# A helical minibinder against a Reinekea histidine kinase

Target, a putative signal transduction histidine kinase from Reinekea, or possibly one domain of it: MPLATSASSMDVQMPVMDDFDAMRRIRQEPAAVAIAQIAADAGVDLNAALERLGGLQDVYRNALAAFVVDLLVMPSQLSAYAQNMQHNNSRDDARRLMHTVKGLAATIGATALSTAAASGEQAMGNSPDEQQVVLICDQVGTVITRALPGLQALSAVV

Starting 65-residue minibinder: EKEMKKMLKKFKKLLKKLKKKIKDDDDDDYDIYDYLDALKYFFRRIAAMKFADTDDDEILKIVKK

The predicted pose of the binder on its target:
């Protein structure tokens, strides 16, 4: 990857001085510590998730990649369900999607995302009116959208 | 692709181990069933994504297992 035109590494000998000083202030961390920091910034308890998967790092890596792909379309799916509530199955579809995100996020170790999806699922089970369904779907979709950059960054390094 | 099949075999073994643990343990306080469903979801999605560009015969083998 970045390369060489990022003046720092492949022409390793020519880092931009201000960038290098900033990294030195943060203290250069080993690669394993950097991955843990990326996971923490993404809201992921990586060690707990790997332990749940029997330590199978390749399984985790591929599961996270699949999760990211599916999450990319879920805010739009939730918005569509909210706009078609007169359609017989849209409430059930929205709630089922939130249930799915809850379980998948928990498995990946994205606890805050899982909790937000669980809250949406619970709210959908409390007989919300049409306006409330729109708000619930919007809230869950927003949380998914906000979580994606961190999950994408983590997916790139695990 | 050979490494992907090996990974999916490990994943399938994890699924079998979890199903056995559920049968042997009466404690339902943990959402172990939701976890099993999530693992099944990931197994299916990984297989579908990784073998979408692969020979149909190989996809059929993975799904069948």
């Amino acid at each position: 990857m970045p390369l060489a035109t990022s003046a720092s590494s492949m022409d390793v000998q020519m880092p931009v001085m201000d960038d290098f000083d900033a990294m030195r202030r943060i203290r250069q961390e080993p690669a394993a510590v950097a991955i843990a920091q990326i996971a923490a910034d993404a809201g992921v308890d990586l060690n707990a998730a790997l332990e749940r998967l029997g330590g199978l790092q390749d399984v985790y890596r591929n599961a996270l990649a699949a999760f990211v792909v599916d999450l990319l379309v879920m805010p739009s799916q939730l918005s569509a369900y909210a706009q078609n509530m007169q359609h017989n199955n849209s409430r059930d579809d929205a709630r089922r999607l939130m249930h799915t995100v809850k379980g998948l996020a928990a498995t990946i170790g994205a606890t805050a995302l899982s909790t937000a999806a669980a809250s949406g699922e619970q709210a959908m089970g409390n007989s919300p009116d049409e306006q409330q369904v729109v708000l619930i779907c919007d809230q869950v979709g927003t949380v998914i959208t906000r979580a994606l950059p961190g999950l994408q960054a983590l997916s790139a390094v695990v | 692709e050979k490494e992907m099949k090996k990974m999916l075999k490990k994943f399938k073994k994890l699924l079998k181990k979890l199903k056995k643990k559920i049968k042997d343990d009466d404690d339902d306080d943990y959402d172990i069933y939701d976890y099993l469903d999530a693992l099944k979801y990931f197994f299916r999605r990984i297989a579908a994504m990784k073998f979408a560009d692969t020979d149909d015969d190989e996809i059929l083998k993975i799904v069948k297992k």

The target site was mostly helical. Its nonpolar side chains included L53, V59, A63, F67, L104, I108 and the loop residue L56, alongside the charged R52, D58 and D70. The binder met it with helices 1 and 2. All structures and binding outcomes here were computed, not measured.

Each step made two swaps in the baseline, the best design up to that point, so neither swap's effect was isolated.

## Step 1: K10R and Y35L

With K10R in helix 1 and Y35L in helix 2, computed binding went up. Arginine kept lysine's salt bridge to target D58 and its packing against L56. Leucine gave up tyrosine's hydrogen bond to the target R52 backbone but still lay against R52 and T107.

Nearby, binder A38 gained contact with target T107, and binder L39 with target L53. The smaller side chain may have let helix 2 settle closer. Both swaps entered the baseline.

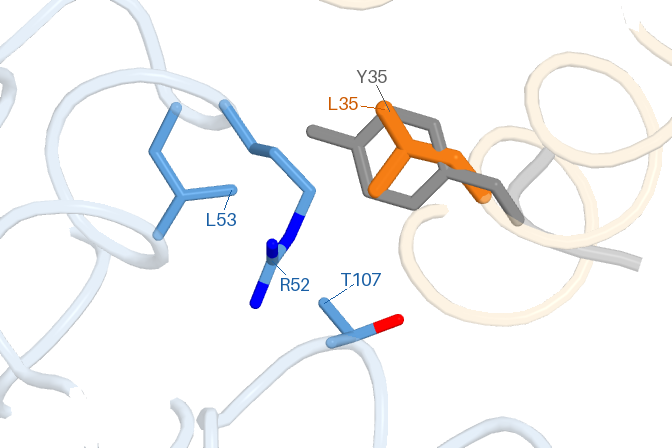
Y35L beside target R52, L53 and T107, with the old side chain gray, the new one orange and target residues blue. Dashes in these pictures mark polar contacts in a single prediction; the text follows the consensus of the predictions, so the two can differ.

## Step 2: M7Q and R10F

The helix 1 pair M7Q and R10F ranked far lower, and the variant could not be placed reliably on the target. Methionine had rested against target D58, V59 and N62. Glutamine is more polar, and phenylalanine cannot form arginine's salt bridge to D58, so both packing and charge pairing may have suffered.

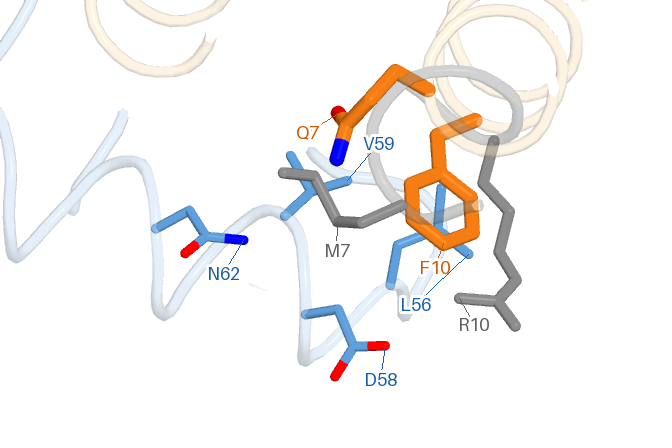
M7Q and R10F with target L56, D58, V59 and N62.

## Step 3: F42M and M49Q

F42M and M49Q, both in helix 2, made the modelled interaction much weaker. The phenylalanine ring had touched target A63, F67, L104, T107 and I108. Methionine no longer reached F67 or I108, suggesting that a slim chain underfilled this hydrophobic pocket.

Glutamine at 49 kept target A66 but lost V69. Binder A38 also lost its packing, and binder Y41 its hydrogen bond to target D70.

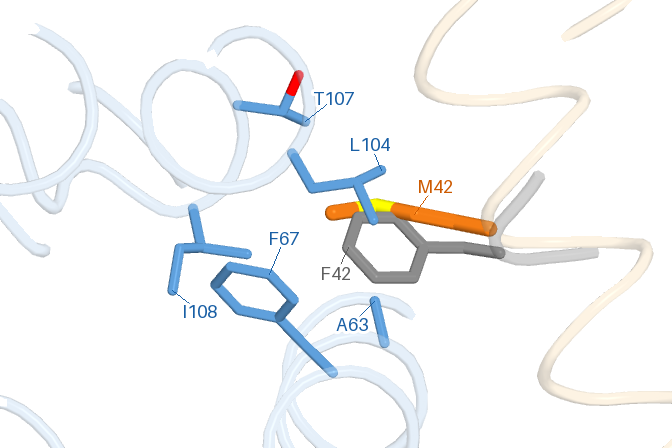
F42M among target A63, F67, L104, T107 and I108.

## Step 4: F11W and L14S

Swapping in F11W and L14S on helix 1 was expected to reduce affinity sharply. No dependable bound arrangement emerged. Binder F11 had covered target V59, while L14 lay against target L53 and L56. Serine is probably too small and polar to cover those leucines, and tryptophan may have crowded the valine.

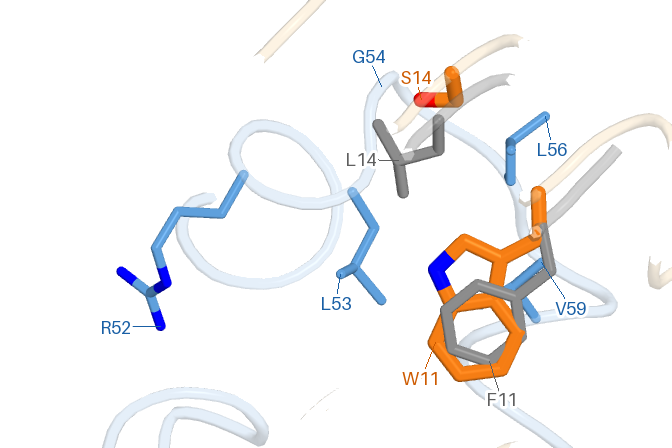
F11W and L14S, overlaid on the earlier design's pose, with target R52, L53, G54, L56 and V59.

## Step 5: L35D and Y41N

The variant carrying L35D and Y41N in helix 2 came out far behind in the prediction, with its position on the target uncertain. Aspartate replaced the leucine that had packed against target R52 and T107, and any attraction to the arginine evidently did not rescue the pair. Asparagine was probably too short to imitate Y41, which both covered target T100 and L104 and hydrogen-bonded to D70.

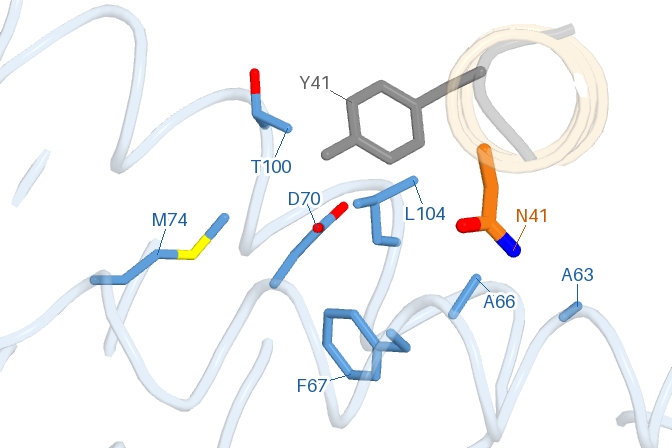
Y41N, overlaid on the earlier design's pose, near target D70, T100 and L104.

## Step 6: M4R and L35N

After M4R in helix 1 and L35N in helix 2, computed binding went down steeply. Methionine had touched target N62, whereas arginine found no lasting partner. Asparagine traded leucine's packing on target R52 and T107 for a hydrogen bond to T107, and binder K50 gained one to target N62. Such bonds must compete with water and may have been poor compensation for lost packing.

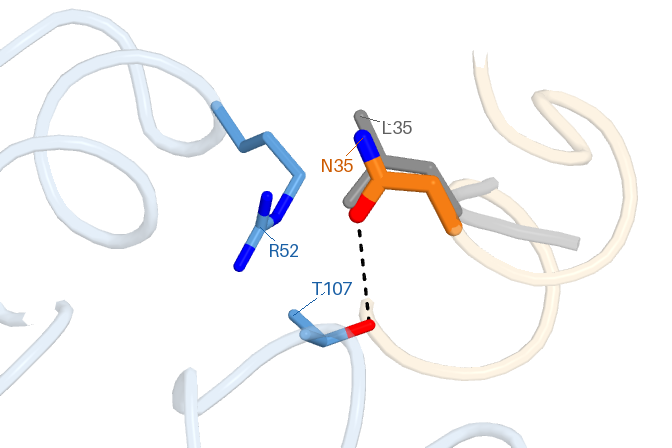
L35N next to target R52 and T107.

## Step 7: L14V and L39K

Combining L14V in helix 1 with L39K in helix 2 weakened the modelled interaction greatly. The shorter valine kept target L53 but fell short of L56. Lysine still touched L53 and added a hydrogen bond to the target R52 backbone, though its charge may have been unwelcome near an arginine. Binder A38 lost target T107, and binder Y41 lost T100.

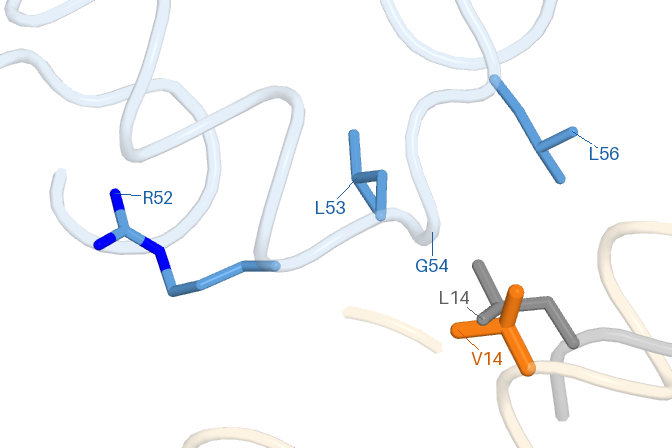
L14V facing target R52, L53, G54 and L56.

## Step 8: M7L and A38E

M7L in helix 1 and A38E in helix 2 ranked much lower, and the model found no convincing way to dock the variant. Alanine had fitted against target L104 and T107, where a larger, charged glutamate would probably be hard to bury. Leucine preserved methionine's nonpolar character, but its branched shape might have suited target D58, V59 and N62 less well.

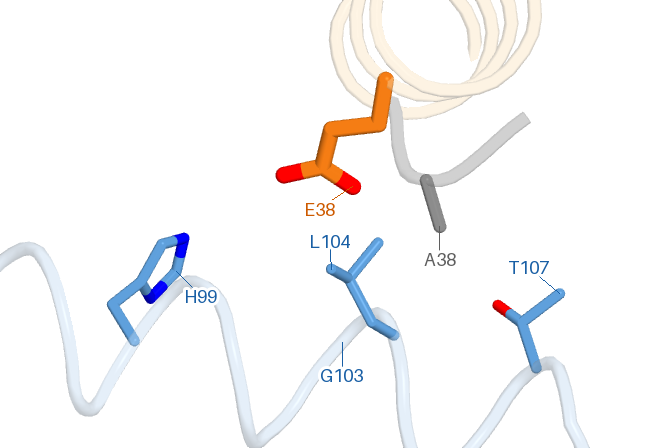
A38E, overlaid on the earlier design's pose, with target H99, G103, L104 and T107.

## Step 9: L35A and Y41L

For L35A with Y41L, both in helix 2, the prediction was a large reduction in affinity. The binding geometry was left unresolved. Alanine offered less surface to target R52 and T107, and leucine had neither tyrosine's ring for T100 and L104 nor its hydroxyl for D70. Nonpolar character alone was apparently insufficient in at least one of these places.

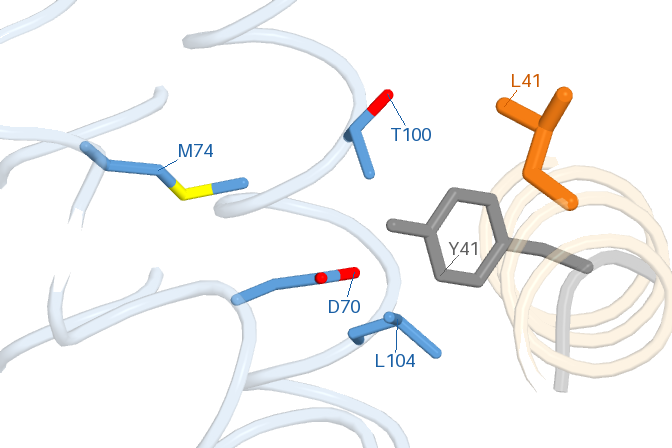
Y41L with target D70, M74, T100 and L104.

## Step 10: F11Y and L39I

F11Y in helix 1 and L39I in helix 2 sent computed binding far down. Isoleucine retained leucine's contact with target L53, but tyrosine did not hold phenylalanine's contact with V59. Binder M4 lost target N62, and binder M7 lost D58 and V59, although binder R10 gained packing on D58. The added hydroxyl may have unsettled helix 1.

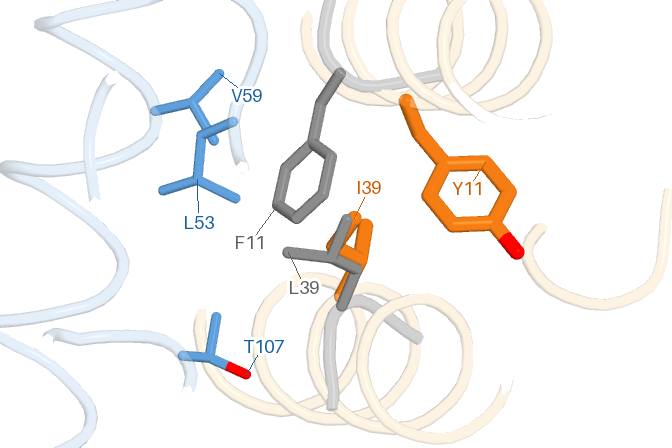
F11Y and L39I with target L53, V59 and T107.

## Step 11: K40Q and D53E

With K40Q and D53E in binder helix 2, the design came out ahead in the prediction. Neither position touched the target consistently before or after, so contacts do not explain the gain. An indirect effect is possible, since glutamine removes a positive charge and glutamate generally suits helices better than aspartate. Both swaps joined the baseline.

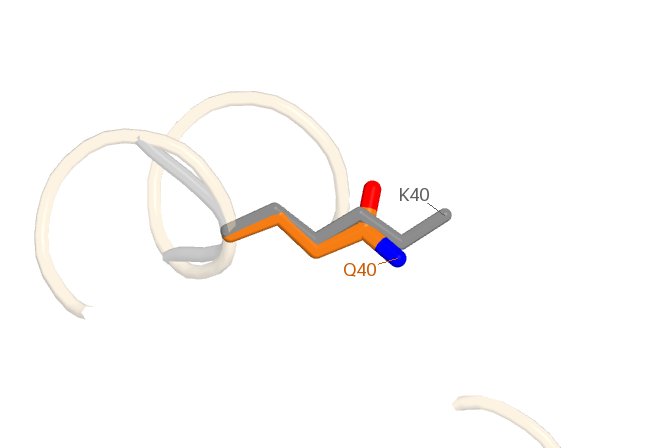
K40Q, with no target residue close enough to be drawn.

## Step 12: L14E and I46L

The modelled interaction became far weaker with L14E in helix 1 and I46L in helix 2. Glutamate kept target L56 but lost L53, replacing a nonpolar cover with a charge. Leucine at 46 kept target N62 but lost A63, suggesting that branching mattered even at equal size. Binder A38 also parted from target T107, and binder M49 from A66.

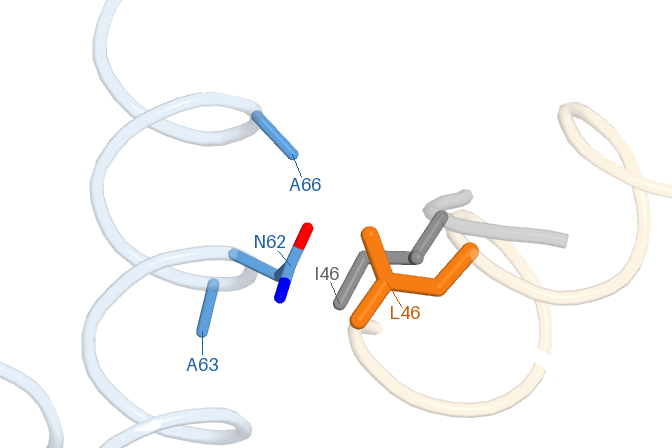
I46L beside target N62, A63 and A66.

## Step 13: I22V and K64A

I22V in helix 1 and K64A in helix 3 left computed binding essentially unchanged. Both shortened side chains that had no persistent target contact, and neither created one, which probably explains the tolerance. The baseline stayed as it was.

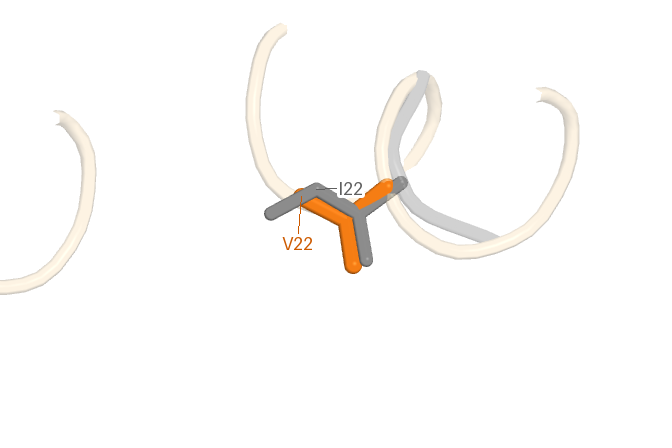
I22V, with no target residue within drawing range.

## Step 14: F11H and F42W

The design with F11H in helix 1 and F42W in helix 2 ranked lower. Histidine still touched target V59, and tryptophan kept phenylalanine's partners in the pocket. However, binder L35 lost target T107, A38 lost L104, and I46 lost A63. The bulkier ring may have propped helix 2 away from the surface, though histidine's polarity could also have contributed.

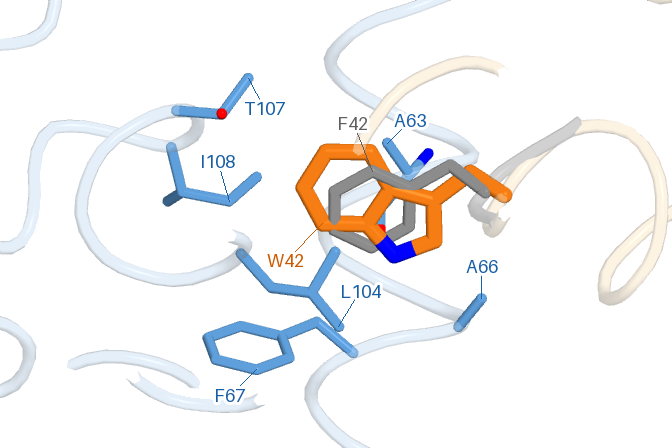
F42W among target A63, A66, F67, L104, T107 and I108.

## Step 15: Y41W and I46H

Introducing Y41W and I46H into helix 2 was expected to reduce affinity greatly, and no trustworthy complex was obtained. Tryptophan's hydrogen-bond donor sits differently from tyrosine's and may have missed target D70. Histidine put a polar ring where isoleucine had fitted against target N62 and A63.

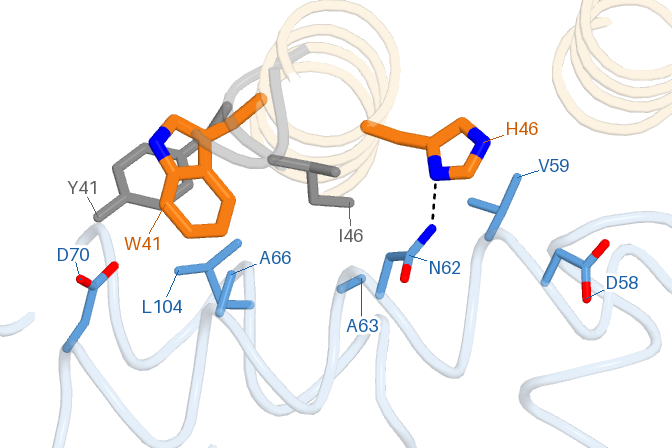
Y41W and I46H near target N62, A63, D70 and L104.

## Step 16: D37E and K50F

D37E and K50F in helix 2 ranked about level with the baseline. Aspartate had no regular partner, and the longer glutamate only grazed target H99. Phenylalanine gave up lysine's faint contact with target N62. Both positions appeared too peripheral to matter much, and neither swap was kept.

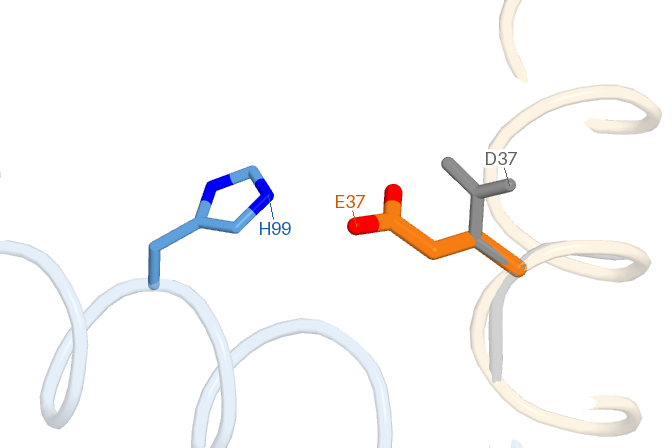
D37E near target H99.

## Step 17: R10K and F42Y

Under R10K in helix 1 and F42Y in helix 2, the modelled interaction held roughly steady. Lysine preserved the salt bridge to target D58 and the packing on L56. Tyrosine retained phenylalanine's pocket contacts and added a hydrogen bond to the target L104 backbone, which may simply have repaid the cost of burying a hydroxyl. The baseline was retained.

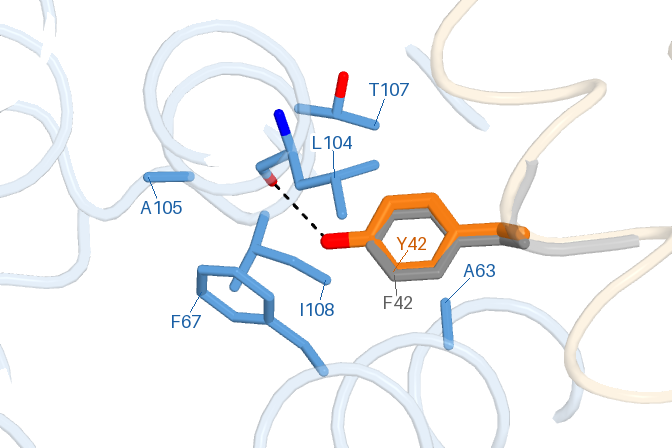
F42Y among target A63, F67, L104, A105, T107 and I108.

## Step 18: Y41F and R45Q

Y41F with R45Q in helix 2 fell far behind in the prediction, leaving the bound orientation in doubt. Tyrosine had hydrogen-bonded to target D70, and arginine had formed a salt bridge with it. Removing the hydroxyl and the charge together probably deprived this aspartate of its partners, even though an aromatic ring remained at 41.

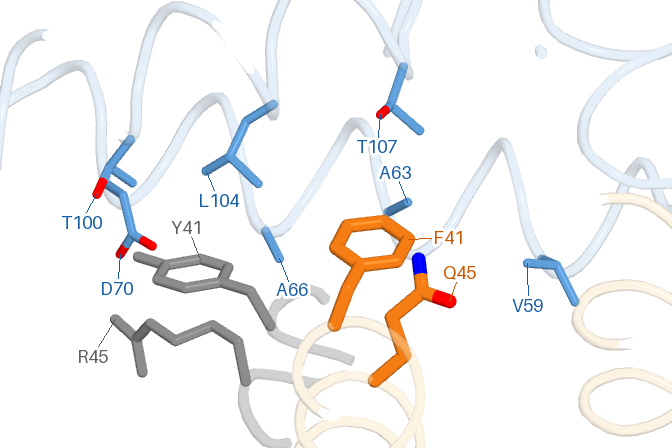
Y41F and R45Q, overlaid on the earlier design's pose, near target A66, D70, T100 and L104.

## The resulting design

The best design came from step 11 and carried K10R, Y35L, K40Q and D53E. It ranked higher than the start, and its interface was predicted with confidence.

Final sequence: EKEMKKMLKRFKKLLKKLKKKIKDDDDDDYDIYDLLDALQYFFRRIAAMKFAETDDDEILKIVKK

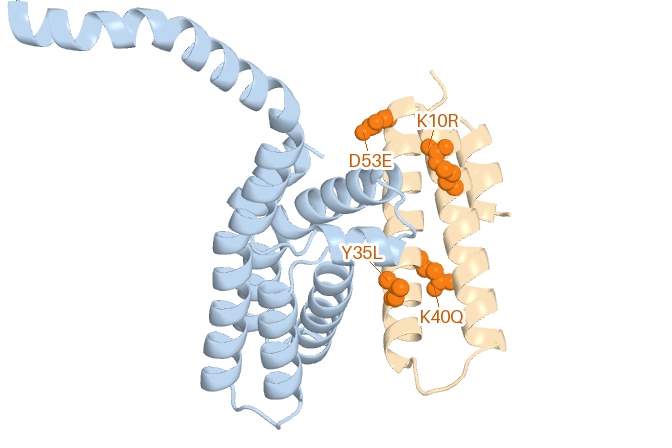
The final complex, with the target pale blue, the binder pale orange and side chains that differ from the start as orange spheres.

## What this target wants from a binder

The predictions favored a closely fitted nonpolar face supported by polar anchors, though paired swaps leave each individual preference an inference.

On binder helix 2, they favored phenylalanine or tyrosine at 42, in the pocket formed by target A63, F67, L104, T107 and I108. Around it belonged a small A38, leucines at 35 and 39 toward target R52, L53 and T107, and I46 and M49 along the target helix from N62 to V69. On helix 1, M7 and F11 covered target V59, while L14 spanned L53 and L56.

The target's aspartates supplied the anchors. D58 paired with arginine or lysine at binder position 10, and D70 with the hydroxyl of binder Y41 and the charge of R45.

The predictions argued against stripping those anchors, putting charges or short polar groups on the packing face, or underfilling or crowding position 42. Even near matches at binder 11, 39 and 46 appeared in pairs that ranked far lower, and an extra hydrogen bond was no guarantee of a gain. Binder positions 22, 37, 40, 50, 53 and 64, outside the main interface, offered the most room for change.